# Nanobody design review: HTH arsR-type domain-containing protein from Planococcaceae

Target sequence: MDYIALEQYLKGIGDQNRLRILTYLMHESLCVCELTELLDMTQPAISQHMRKLKTADIVSEEKRGRWTIWSLNVRHPQYPVLIHLLSLLPAPARTVEDLIIEGKKVMCEE

Starting nanobody, numbered sequentially along the chain: DVQLVESGGGLVQPGGSLRLSCAASESTFRRYATAWYRQGPGEQRELVAVILRNGYGDYADSVKGRFTISRDNAKNMVYLLMSNLRPEDTAVYYCNRIDQGPWGQGTQVTVSS

All structures and binding effects described here were predicted computationally, and none was measured.

## Round 1: D99E

Asp99, in the binder's CDR3, lay against target Met26 and His27, and its backbone hydrogen-bonded to target Ser87. Carrying D99E, the binder was predicted to attach far less firmly than the starting design. No reliable bound arrangement emerged. Glutamate keeps the charge, so its extra length may have been the problem.

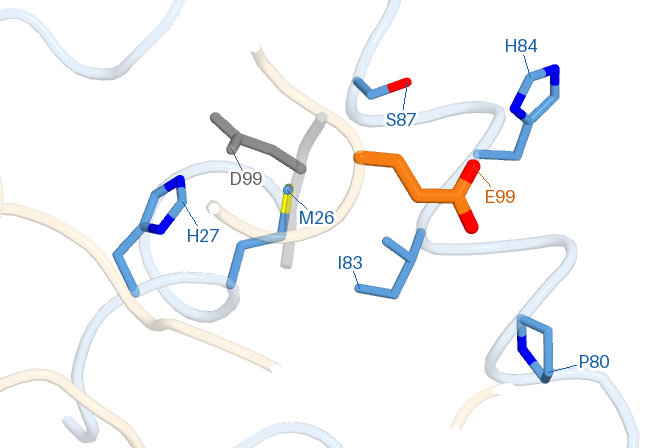
D99E near target Met26, His27 and Ser87, with the old side chain gray, the new one orange and target residues blue. These views use one predicted model apiece and draw its polar contacts as dashes; the text counts only contacts that most of the models share.

## Round 2: I98Y

Ile98, in CDR3, rested on the target's helical residues Met26, Tyr79 and Ile83. With I98Y, predicted binding was impaired relative to the working design, still the starting sequence. Tyrosine hydrogen-bonded to the Met26 backbone and reached His27 but left Tyr79, while CDR2 lost contacts with target Ser29, Val74 and Arg75. The larger ring probably shifted the binder.

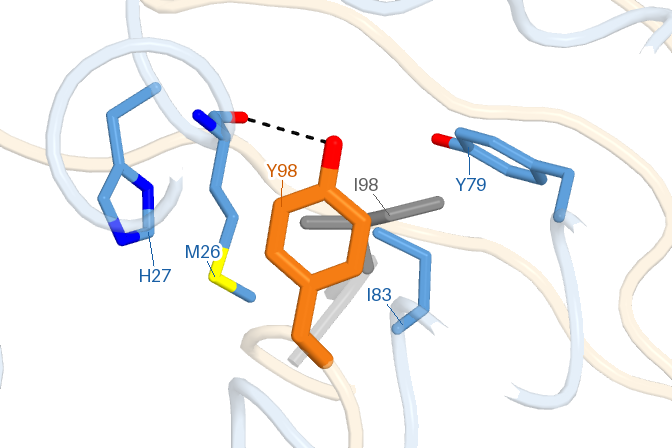
I98Y with target Met26, His27, Tyr79 and Ile83.

## Round 3: D99N

This mutation replaced the binder's Asp99, beside target Met26, His27 and Ser87, with its neutral amide counterpart. D99N left the predicted hold much looser. The complex could not be modelled reliably, suggesting that aspartate's shape alone was insufficient.

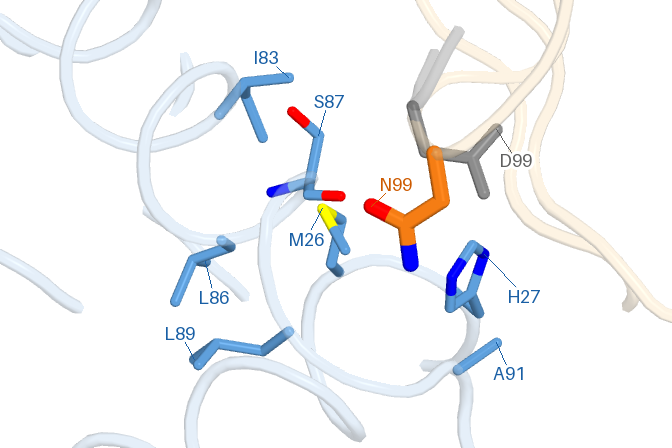
D99N near target Met26, His27, Ile83 and Ser87.

## Round 4: G101D

Gly101, in CDR3, had no lasting contact with the target. Taken on its own, G101D appeared to disfavor binding strongly in the prediction. No dependable placement was found, and direct contacts do not explain why. The loop may need glycine's backbone freedom.

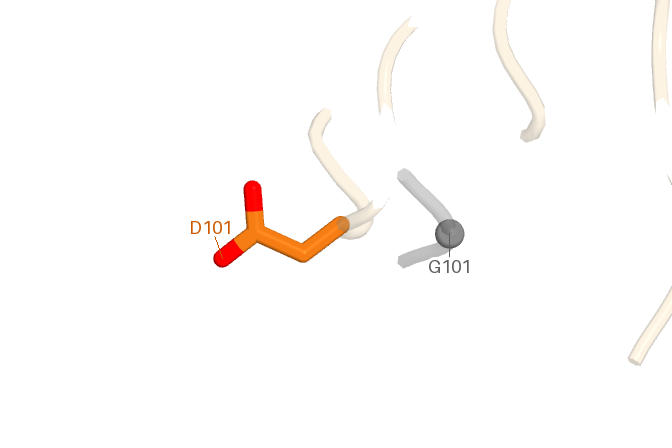
G101D laid onto the earlier design's pose, with no target residue near enough to draw.

## Round 5: Y56A

Tyr56, in CDR2, only grazed target Ser29, Glu62 and Ser71. Carrying Y56A, the binder was expected to attach less firmly. Alanine made no lasting contact, and the hydrogen bond from binder Asn54 to Ser29 disappeared. A long side chain here may help seat the loop.

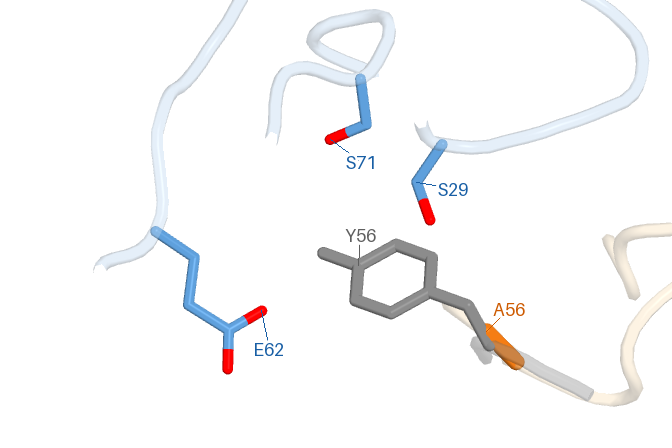
Y56A with target Ser29, Glu62 and Ser71.

## Round 6: D99H

Histidine took the place of binder Asp99, next to target Met26, His27 and Ser87. Predicted binding was severely impaired against the working design. The model gave no trustworthy complex, perhaps because the polar ring fitted poorly where the small acid had sat.

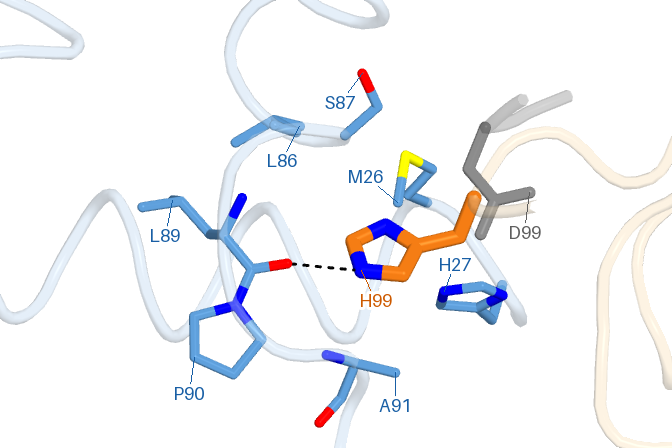
D99H near target Met26, His27, Ser87 and Ala91.

## Round 7: R53L

Arg53, in CDR2, shared a backbone-to-backbone hydrogen bond with target His27, leaned on His27, Glu28 and Thr95, and formed a salt bridge with Glu28. R53L left the predicted hold tighter, and the variant became the working design.

Leucine kept all of these except the salt bridge. Binder Arg31 gained a hydrogen bond to the target's Pro92 backbone, although contacts elsewhere with Val74, Arg75 and Ile83 lapsed. The site seemed to value nonpolar bulk over charge, plausibly because exposed salt bridges compete with water.

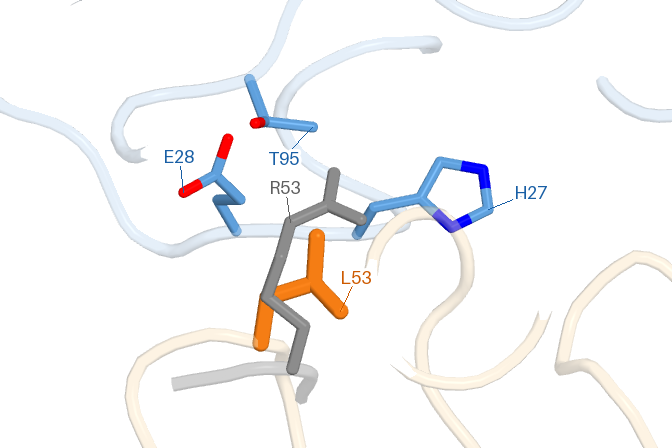
R53L with target His27, Glu28 and Thr95.

## Round 8: N54D

Asn54, in CDR2, hydrogen-bonded to Ser29 in a target loop. By itself, N54D appeared to favor binding in the model, and it was carried forward alongside R53L. Aspartate sat against Ser29 and hydrogen-bonded to both its side chain and its backbone, while binder Tyr56 settled onto the same residue. Two accepting oxygens probably suited the serine's hydroxyl and backbone NH better than an amide did.

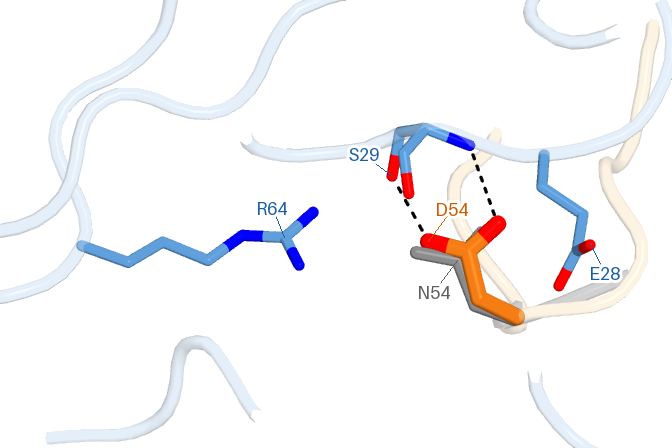
N54D with target Glu28, Ser29 and Arg64.

## Round 9: Y59F

Tyr59, in CDR2, made only glancing contact with target Val74 and Arg75. Carrying Y59F, the binder was predicted to attach about as firmly, and the mutation was not kept. Phenylalanine still brushed Arg75, which gained a salt bridge with framework Asp61. The hydroxyl seemed dispensable.

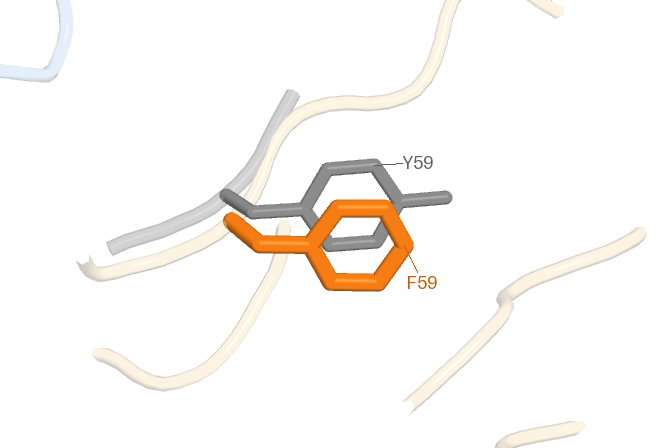
Y59F, with no target residue near enough to draw.

## Round 10: L52T

Leu52, in CDR2, lay along target His27, Glu28 and Ser29. With L52T, computed binding was essentially unchanged, so the working design kept leucine. Threonine retained His27 and Glu28 but lost Ser29, and binder Ile98 regained target Ile83. A smaller, more polar residue was apparently tolerated here.

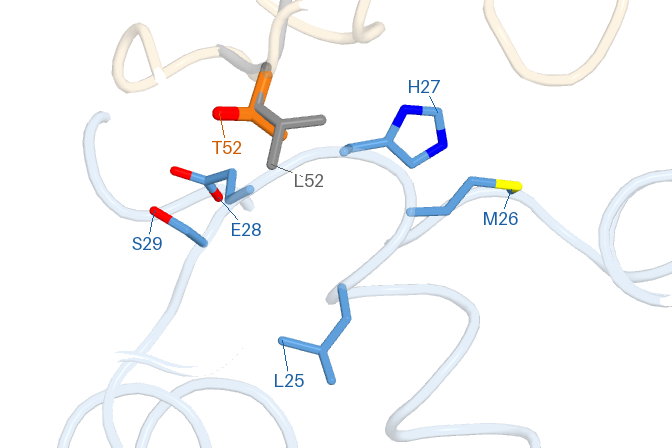
L52T with target His27, Glu28 and Ser29.

## Round 11: D54T

The binder's Asp54 held target Ser29 through side-chain and backbone hydrogen bonds. D54T left the predicted hold far looser than the working design's. No convincing docking resulted. Threonine's short, branched side chain probably could not reproduce those bonds.

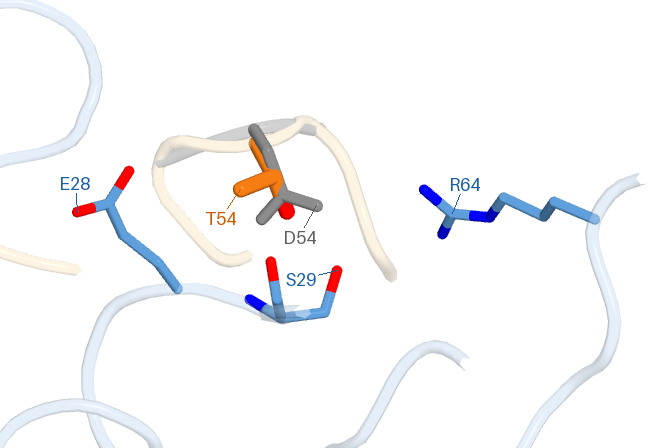
D54T laid onto the earlier design's pose, near target Glu28, Ser29 and Arg64.

## Round 12: Y56K

The binder's Tyr56 now rested against target Ser29 and Ser71. Taken alone, Y56K appeared to favor binding in the prediction, and it joined the working design.

Lysine kept only the contact with Ser71, on a target strand. Framework Asp61 formed a salt bridge with target Arg75, framework Lys64 lay against that arginine, and Ile98 returned to target Ile83. Unlike alanine, lysine preserved reach. Its charge may also have suited nearby target Glu62, though no salt bridge to it appeared.

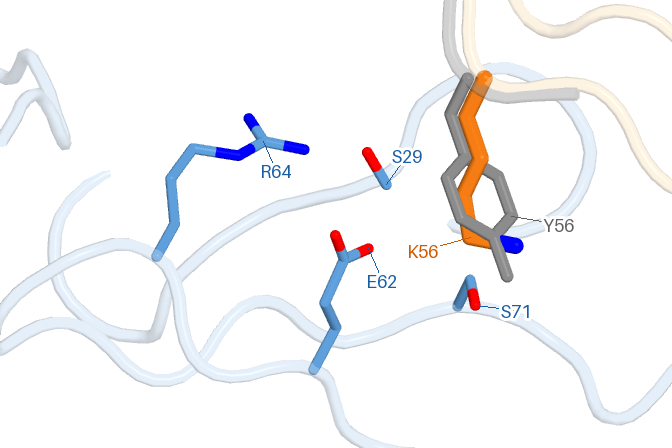
Y56K with target Ser29, Glu62, Arg64 and Ser71.

## Round 13: Y59M

The binder's Tyr59 just skimmed target Arg75. Carrying Y59M, the binder was expected to attach with roughly equal firmness, and tyrosine stayed. Methionine was equally peripheral, although binder Asp54 gained a salt bridge with target Arg64. Position 59 did not seem to need a ring.

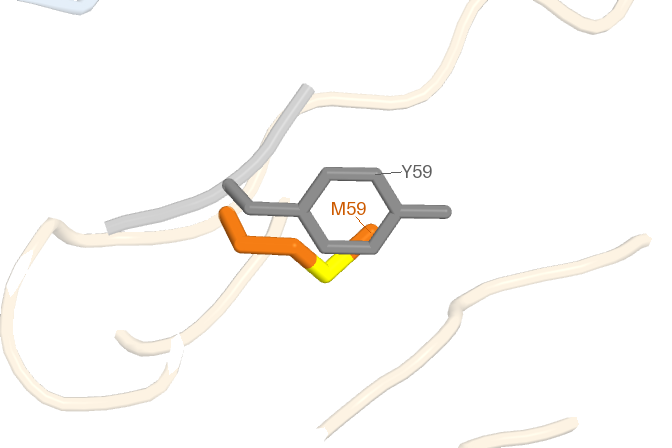
Y59M, with no target residue within drawing range.

## Round 14: D54V

Valine replaced binder Asp54, the hydrogen-bonding partner of target Ser29. Predicted binding was greatly impaired relative to the working design. The binder could not be placed with confidence. Valine's side chain cannot hydrogen-bond, which likely left the serine without its partner.

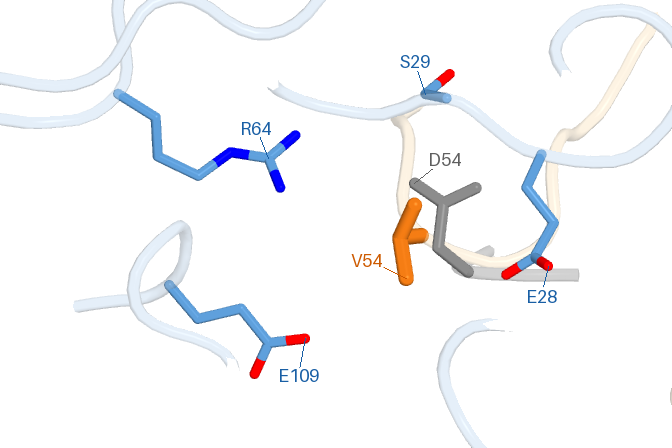
D54V near target Glu28, Ser29 and Arg64.

## Round 15: D99L

Binder Asp99 touched target Met26, His27 and Ser87, with its backbone bonded to Ser87. D99L left the predicted hold looser. Leucine gave up those contacts for target Ile83 and His84, while binder Gln100 met Ser87. This alternative nonpolar contact may explain why leucine cost less than glutamate, asparagine or histidine.

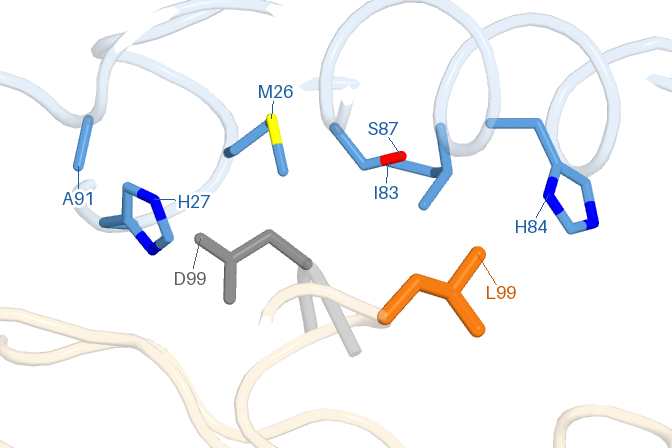
D99L with target Met26, His27, Ile83, His84 and Ser87.

## Round 16: D54Y

Tyrosine was substituted for binder Asp54, which was hydrogen-bonded to target Ser29. On its own, D54Y appeared to disfavor binding heavily in the model. No credible complex formed. The ring probably carried its hydroxyl too far out to replace aspartate's close bonds.

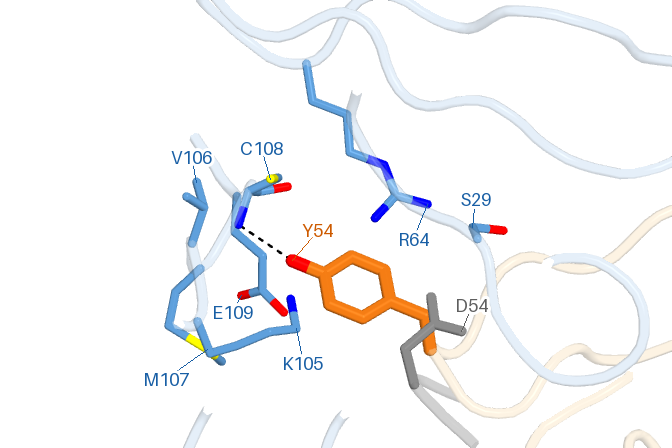
D54Y near target Ser29, Arg64 and the stretch from Lys105 to Glu109.

## Round 17: L53S

The binder's Leu53 covered target His27, Glu28 and Thr95, with a backbone bond to His27. Carrying L53S, the binder was predicted to attach much less firmly. Serine kept that bond and added another to the His27 backbone, but lost the side-chain packing. Binder Ala33 also lost its packing against His27, and Arg31 traded target Pro92 for a salt bridge with target Asp98. The extra polar contacts apparently could not replace the bulk of leucine or arginine.

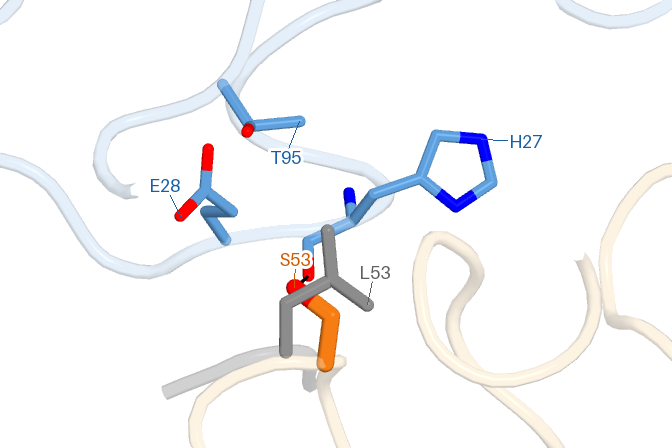
L53S with target His27, Glu28 and Thr95.

## The best design

Best sequence: DVQLVESGGGLVQPGGSLRLSCAASESTFRRYATAWYRQGPGEQRELVAVILLDGKGDYADSVKGRFTISRDNAKNMVYLLMSNLRPEDTAVYYCNRIDQGPWGQGTQVTVSS

This design combined R53L, N54D and Y56K, all in CDR2. It was predicted to bind far better than the starting nanobody, with a confidently modelled interface.

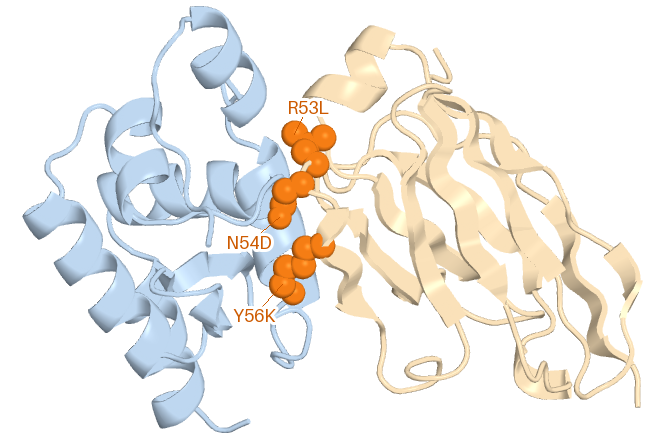
The whole final complex, with the target pale blue, the binder pale orange and the side chains changed from the start as orange spheres.

## What this target wants from a binder

The predictions favored an interface centered on target Met26 to Ser29, with His27 held by binder Tyr32, Ala33, Leu52, Leu53 and Asp99. In CDR2, they preferred nonpolar bulk at 53, aspartate at 54 to bond with Ser29, and a long side chain at 56, where lysine did best. In CDR3, they favored keeping Ile98 against target Met26 and Ile83, Asp99 beside Ser87, and Gly101.

The modelled interface also included framework Leu47 against target Tyr79, and salt bridges from binder Asp58 and Asp61 to Arg75 and from binder Arg30 to Glu97 and Asp98. None of those binder positions was varied.

Positions 52 and 59 tolerated the substitutions tried. The predictions argued against small residues at 53 or 56, branched or aromatic ones at 54, tyrosine at 98, aspartate at 101, and even conservative replacements of Asp99.